# Side-chain swaps in a nanobody against a DUF2383 protein

Our target is a DUF2383 domain-containing protein from Arcticibacter.

Target sequence: MILQMNNDETSKELSAIEKLLSYSLEEVSIFDKLAEDKTSGKFRSTFARYSFLREQHAMSIKFYLRSRGLCLKKVSEGLTKQNGHSWKELKAALERSDYDAIARITGQAADTTVTLYEDALKNALTTDASMYKMLSEHLQQIRKMNTYAS

Starting nanobody: EVQLVESGGGLVQPGGSLRLSCAASGRISSTGDMGWYRQAPGKGRELVAGIIIRSGYPGYADSVKGRFTISRDNAKNTLYLQMNSLRPEDTAVYYCAFWGPNSVVVGADGNDYWGQGTLVTVSS

Co-folded model of the target and the binder:
Amino acid sequence: MILQMNNDETSKELSAIEKLLSYSLEEVSIFDKLAEDKTSGKFRSTFARYSFLREQHAMSIKFYLRSRGLCLKKVSEGLTKQNGHSWKELKAALERSDYDAIARITGQAADTTVTLYEDALKNALTTDASMYKMLSEHLQQIRKMNTYAS
Amino acid sequence: EVQLVESGGGLVQPGGSLRLSCAASGRISSTGDMGWYRQAPGKGRELVAGIIIRSGYPGYADSVKGRFTISRDNAKNTLYLQMNSLRPEDTAVYYCAFWGPNSVVVGADGNDYWGQGTLVTVSS
Repeated sequence: MILQMNNDETSKELSAIEKLLSYSLEEVSIFDKLAEDKTSGKFRSTFARYSFLREQHAMSIKFYLRSRGLCLKKVSEGLTKQNGHSWKELKAALERSDYDAIARITGQAADTTVTLYEDALKNALTTDASMYKMLSEHLQQIRKMNTYAS
Repeated sequence: EVQLVESGGGLVQPGGSLRLSCAASGRISSTGDMGWYRQAPGKGRELVAGIIIRSGYPGYADSVKGRFTISRDNAKNTLYLQMNSLRPEDTAVYYCAFWGPNSVVVGADGNDYWGQGTLVTVSS
């Protein structure tokens, strides 16, 4: 069904894409929940818009991988643990209306997303122009949305 | 356990239309995806279209973009593929597929989530 690619360049590309997709799916899950949570207050619509964008990005990545028959054994859960405490802190900041903490934590989450995209783009440059184009468009959209966040 | 049953295939002339259906039984996660693969004789499997179950956001292969439309009826738990402007190259067995949450591959949790397929023949 899916061809396992074993050369060194392909393995690095798949590892970077796996990390990006795993984190993106976590973002969708967390921000969907926050968008439905009354304690998020004025941020509910921002969280919903961000979650929707990241879901579209995750679907595009999944579709591309599936169409190429590229094998990802399973989406990694390790990135969640590295940033899991940030989600708990974000919820607490929302509950107490700590807007400085909210801005800091959402900014850190956005920086992680950008870093994962940049790592994936670095690994895609020499092997996959179509993936490079797709990921570049995602990153441009993310940066545009972050410019509007306030 | 998930079971998928495709229907709606048949013989059609070039330029014609068909609508494929995929009835799903069993538990379909609201956070998963569904889609359509096709396999022409002597060729590998090709992903045709996919849809996010929760949002309805679709994706299409370039070869069918603008001609095929994927959709889902949540109440009936049924996936559709509307195929217009059919060409002989669209001749294939079409398979409905389900991907659970966080799954890139069909059956990543150890189970295959494919139907038996429905044959579409486009012939002049």

Everything we say about binding comes from evaluating interfaces in predicted structures, so both structures and outcomes are computed rather than measured.

## 1. W99H

We begin in CDR3 with W99H, numbering sequentially along each chain. This design is predicted to bind more tightly and becomes our baseline. Histidine lies against target R66, just as tryptophan does. Elsewhere, binder D33 reaches target M59 and binder R54 reaches target S51 and F52, while binder S55 loses its hydrogen bond to target E55. Perhaps the smaller ring lets the nanobody settle differently.

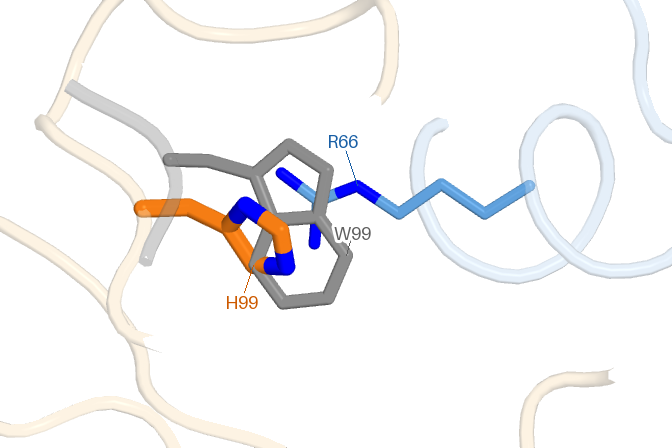
W99H beside target R66, with the old side chain gray, the new one orange and the target blue. Here and below, any dashes link polar atoms that lie close in one sampled model; the text follows the consensus of the predictions, so the two can differ.

## 2. S55Y+Y57V

With S55Y+Y57V in CDR2, predicted binding is far weaker. In the baseline, the serine touches target F52 and the tyrosine touches target Q56; afterward, the nanobody has no reliable placement. Crowding at 55 or lost reach at 57 could be responsible.

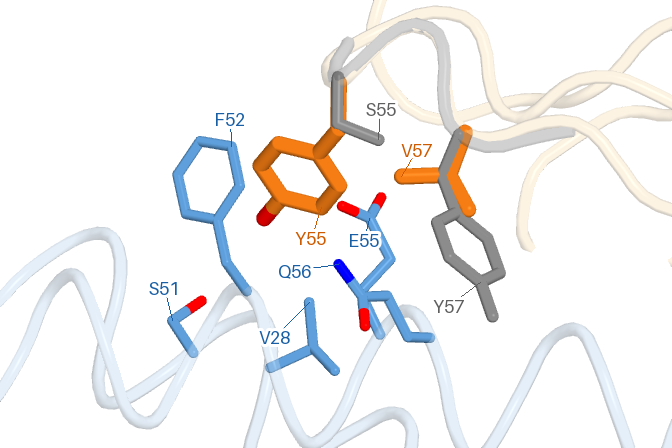
S55Y+Y57V laid onto the baseline pose, near target F52, E55 and Q56.

## 3. R54V+N102Y

Next comes R54V+N102Y, predicted to bind much more weakly. Binder R54, in CDR2, forms salt bridges with target D32 and E55, hydrogen-bonds to S51 and rests on F52. Valine keeps none of this. In CDR3, the new tyrosine finds target S76. We suspect the missing arginine, although the pair cannot settle that.

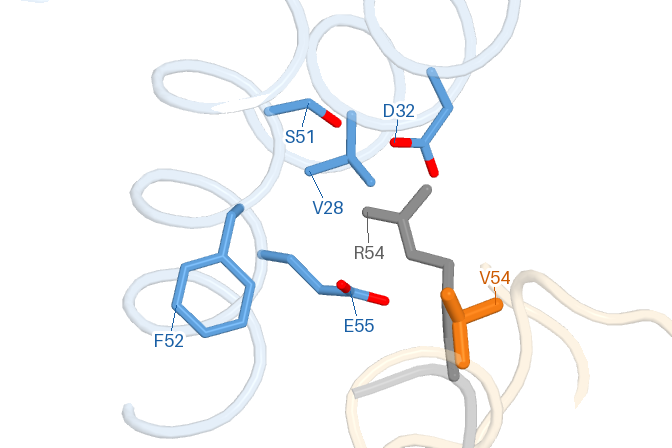
R54V among target D32, S51, F52 and E55.

## 4. N102T

N102T alone leaves predicted binding about the same, so we keep the baseline. Neither asparagine nor threonine makes a lasting contact with the target, which may be why exchanging these small polar residues matters so little.

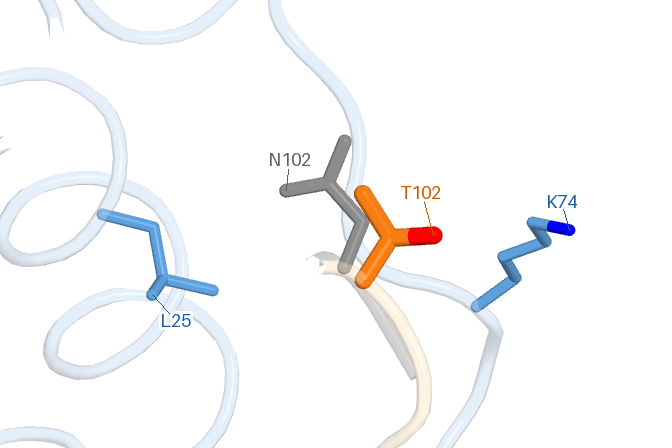
N102T with target L25 and K74.

## 5. G50Y+R54K

The CDR2 pair G50Y+R54K is predicted to bind far more weakly. Tyrosine leans on target M59 and F63, which glycine only grazes. Lysine keeps the salt bridge to target D32 but lets go of S51, F52 and E55. Positive charge may be insufficient without arginine's broad, branched tip, or the tyrosine may crowd the interface.

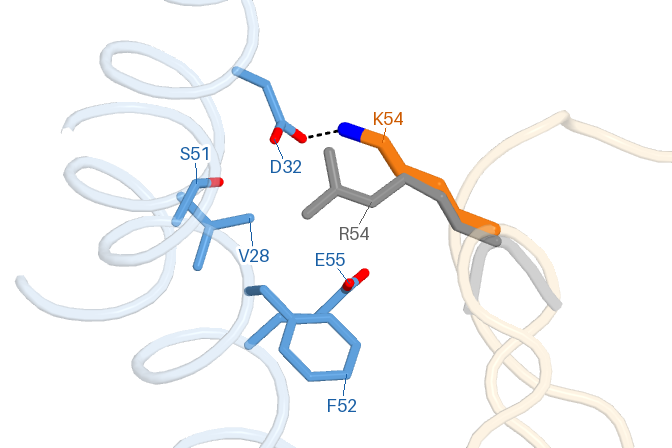
R54K near target D32, S51, F52 and E55.

## 6. D33A+P101R

For D33A+P101R, we see much weaker predicted binding and no dependable pose. Binder D33, in CDR1, normally forms salt bridges with target K62 and R66, while the backbone of binder P101 hydrogen-bonds to that same lysine. Removing an acid and adding a base plausibly makes a poor match for this positive patch.

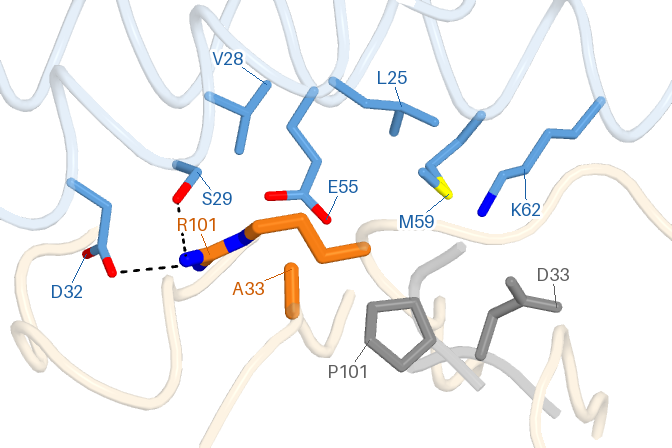
D33A+P101R with target residues including V28, M59 and K62.

## 7. I52P+V106L

I52P+V106L is also expected to bind far more weakly. Proline retains isoleucine's contacts with target E55 and M59, whereas leucine loses valine's contact with target R66. That loss may matter, or proline may strain the CDR2 backbone; the contacts alone hardly explain so large a drop.

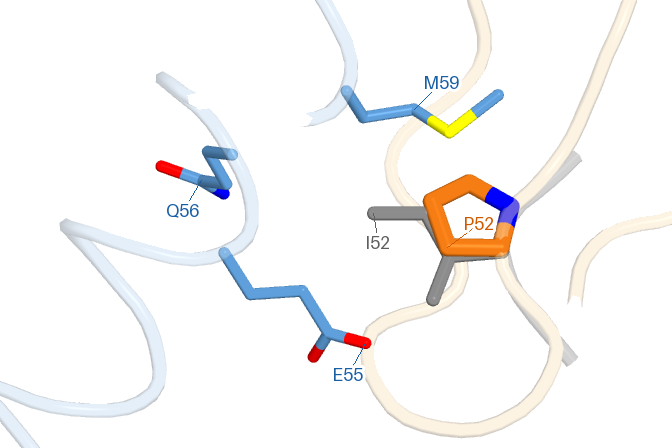
I52P beside target E55, Q56 and M59.

## 8. H99F

Back in CDR3, H99F is predicted to bind about as tightly as the baseline, and histidine stays. Either ring lies against target R66. Binder Y37 gains a hydrogen bond to that arginine, while binder R54 loses one to target S51. Taken with the tryptophan result, this suggests that a single ring suits position 99.

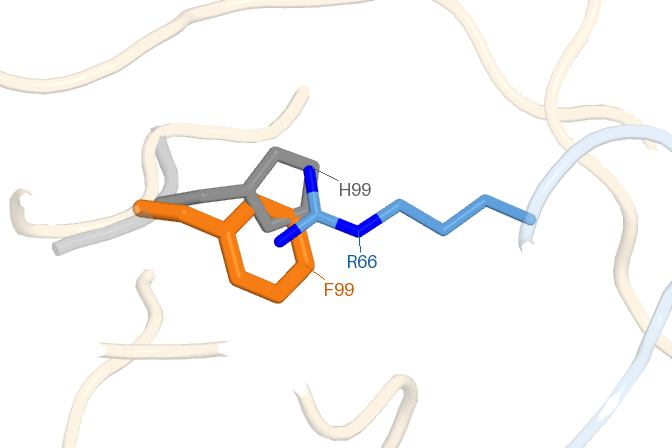
H99F next to target R66.

## 9. S30Y+P101F

Now consider S30Y+P101F. It is predicted to bind more tightly, and both swaps join H99 in the baseline. In CDR1, tyrosine reaches target D32 and hydrogen-bonds to it, where serine has no stable partner. In CDR3, phenylalanine preserves the backbone bond to target K62 and covers the hydrophobic target residues L25 and V28. The backbone of binder S103 also picks up target K62. Both swaps make chemical sense, but we cannot divide the credit.

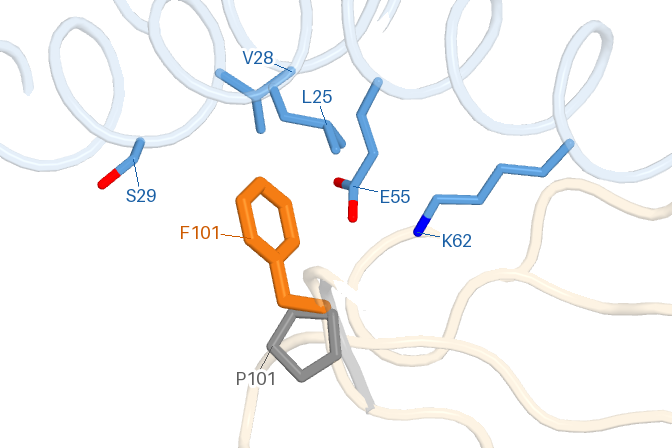
P101F near target L25, V28 and K62.

## 10. R54V

On its own, R54V is predicted to bind far more weakly, leaving no trustworthy pose. This time the effect belongs to position 54. A short hydrophobic side chain presumably cannot replace arginine's salt bridges to target D32 and E55 or its hydrogen bonds to target S51.

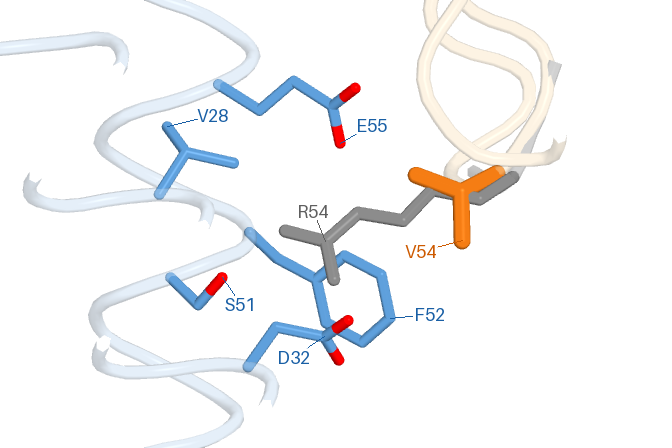
R54V laid onto the baseline pose, among target D32, S51, F52 and E55.

## 11. D33N

D33N sharply weakens predicted binding, and the nanobody's placement becomes uncertain. Aspartate touches target M59 and pairs with target K62 and R66. Asparagine has nearly the same shape but is neutral, so we infer that the negative charge itself matters here.

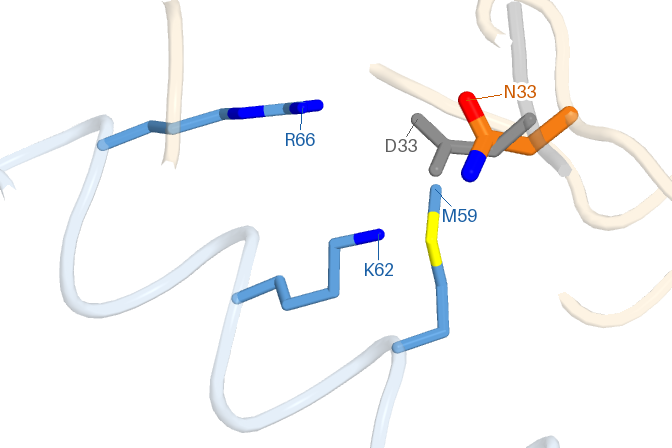
D33N with target M59, K62 and R66.

## 12. G59W+N102F

We expect G59W+N102F to bind more weakly. In CDR2, glycine just brushes target F63, while tryptophan spreads across F63, Y64 and S67. Phenylalanine firms up a marginal contact with target L25. However, the nanobody shifts, losing the hydrogen bonds from its Y30 to target D32 and from its V104 backbone to target R66. Added bulk seems to cost contacts elsewhere.

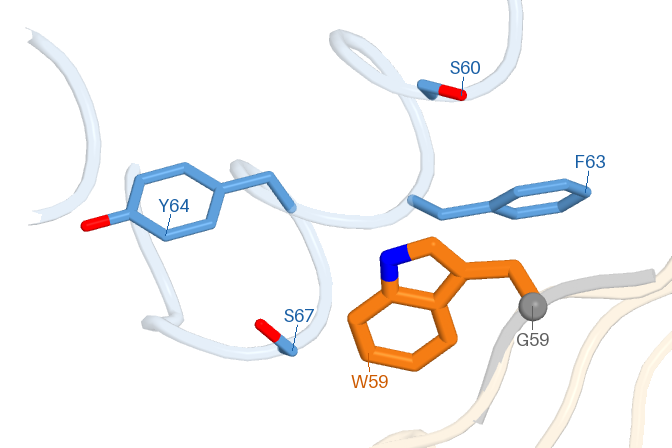
G59W beside target F63, Y64 and S67.

## 13. G32I+R54Y

Far weaker binding is predicted for G32I+R54Y, with no convincing pose. Tyrosine cannot reproduce arginine's salt bridges to target D32 and E55, consistent with the other replacements at 54. Isoleucine might also crowd CDR1, where binder G32 only skims target E55.

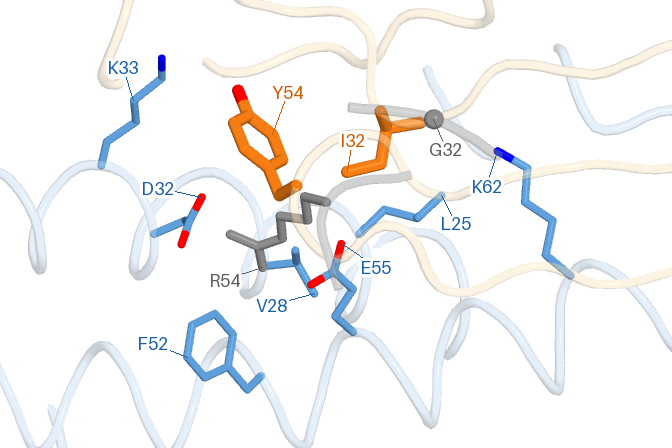
G32I+R54Y with target residues including D32, F52 and E55.

## 14. Y30F+G50F

Y30F+G50F is predicted to bind much more weakly. Without its hydroxyl, binder residue 30 no longer engages target D32. At 50, phenylalanine presses on target M59 and F63, as tyrosine does in design 5. Both rings at 50 accompany large losses, suggesting limited room, but each comes with another suspect swap.

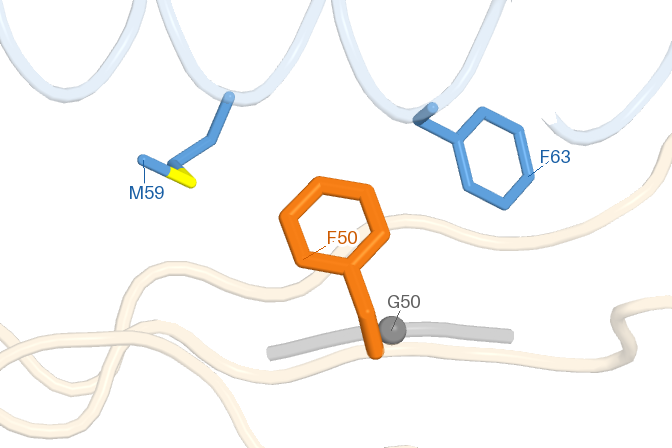
G50F next to target M59 and F63.

## 15. Y57T+G107W

With Y57T+G107W, predicted binding falls steeply and no clear pose emerges. In the baseline, binder Y57 rests on target Q56, while binder G107 has no regular partner. Shortening the first may remove useful packing, and replacing the glycine may restrict CDR3.

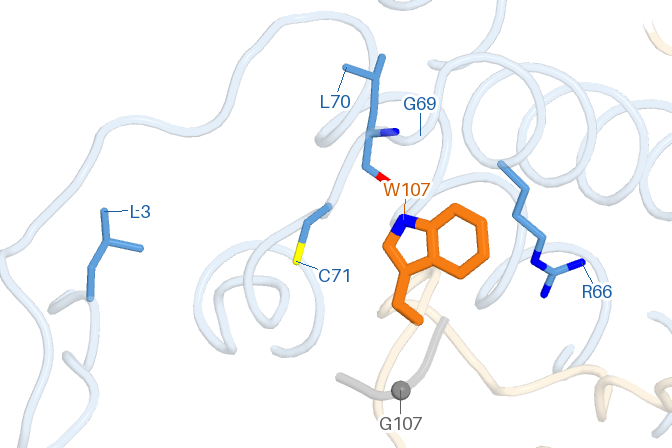
G107W with target residues including R66, L70 and C71.

## 16. Y57Q+V106D

Y57Q+V106D is modelled as binding far more weakly. Glutamine only grazes target Q56, where tyrosine rests firmly, and aspartate loses valine's contact with target R66. Notice that placing an acid near an arginine does not guarantee a salt bridge. Hydrogen bonds from binder Y30 to target D32 and binder R54 to the target S51 backbone also disappear.

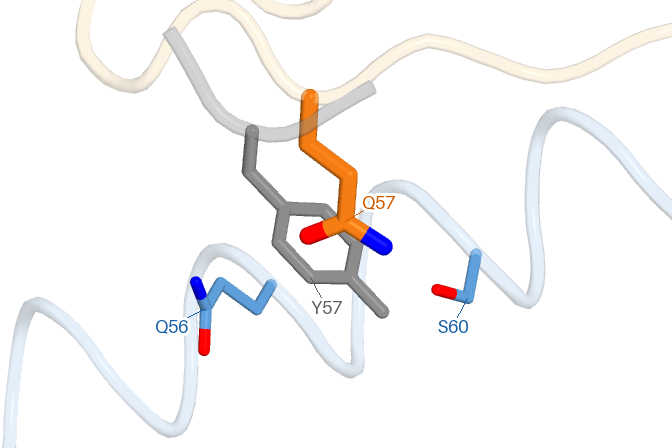
Y57Q beside target Q56 and S60.

## 17. R54A+N102S

For R54A+N102S, the prediction is much weaker binding, without a reliable pose. Binder N102 scarcely meets target L25 and tolerates threonine in design 4. The likelier cause is therefore alanine, which cannot maintain arginine's network around target D32 and E55.

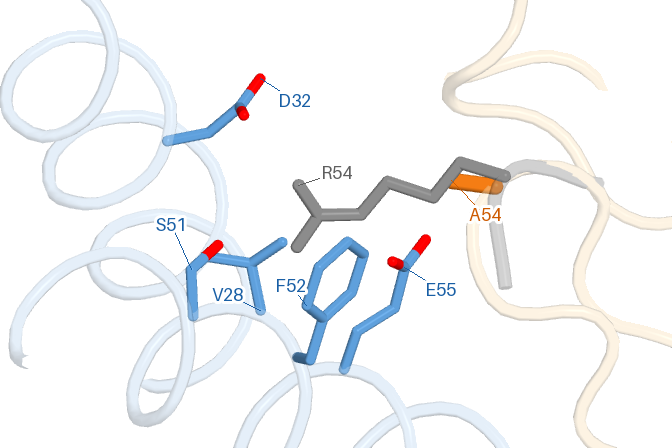
R54A laid onto the baseline pose, near target D32, S51, F52 and E55.

## 18. G59V+N111T

G59V+N111T is predicted to bind more tightly, and we keep both swaps. Valine turns glycine's glancing contact with target F63 into real packing, although binder S103 loses its backbone bond to target K62. Position 111, in CDR3, has no persistent target contact before or after. Valine plausibly fills a space too small for tryptophan, though neither is tested alone.

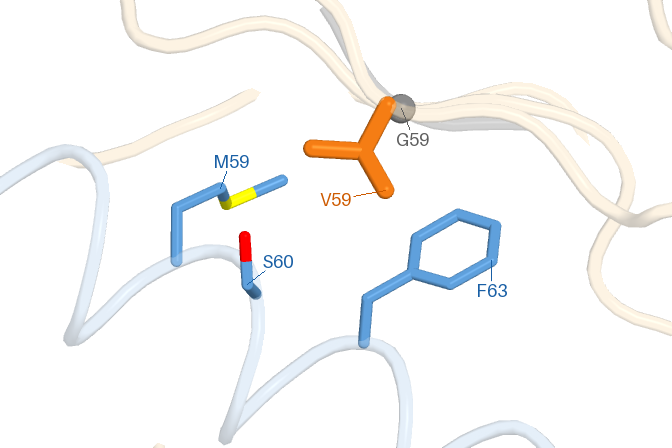
G59V with target M59, S60 and F63.

## What this target wants

Our best design carries S30Y+G59V+W99H+P101F+N111T. It is predicted to bind far more tightly than the starting nanobody, with a confidently modelled interface.

Final sequence: EVQLVESGGGLVQPGGSLRLSCAASGRISYTGDMGWYRQAPGKGRELVAGIIIRSGYPVYADSVKGRFTISRDNAKNTLYLQMNSLRPEDTAVYYCAFHGFNSVVVGADGTDYWGQGTLVTVSS

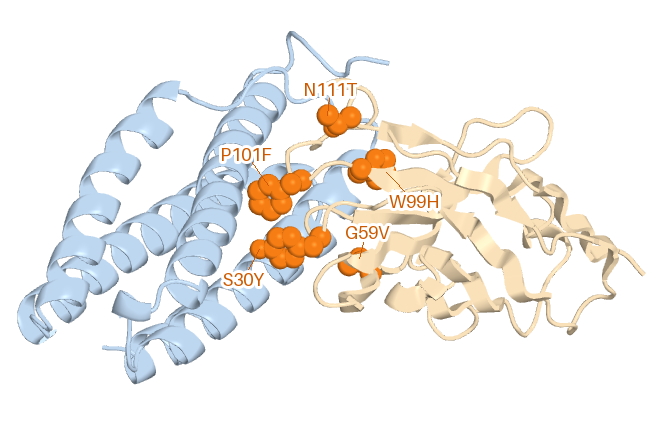
The final complex, with the target pale blue, the binder pale orange and side chains that differ from the start as orange spheres.

Above all, the predictions favor two charged anchors on the binder, each supported by a single swap. Position 33 wants aspartate, facing target K62 and R66. Position 54 wants arginine, spanning target D32 and E55 and hydrogen-bonding to S51.

Around those anchors, they favor a single ring at 99 against target R66. With less certainty, because the swaps are paired, they favor tyrosine at 30 for target D32, phenylalanine at 101 for target L25 and V28, and a compact hydrophobic residue at 59 for target F63. They also support keeping binder I52, Y57 and V106. Binder residues 103 to 105, never varied, supply backbone bonds to target R66 and packing around target L72.

What should we avoid? The predictions argue against neutralizing either anchor and, more tentatively, against large rings at 50 or 59, where extra local contact accompanies a poorer interface overall.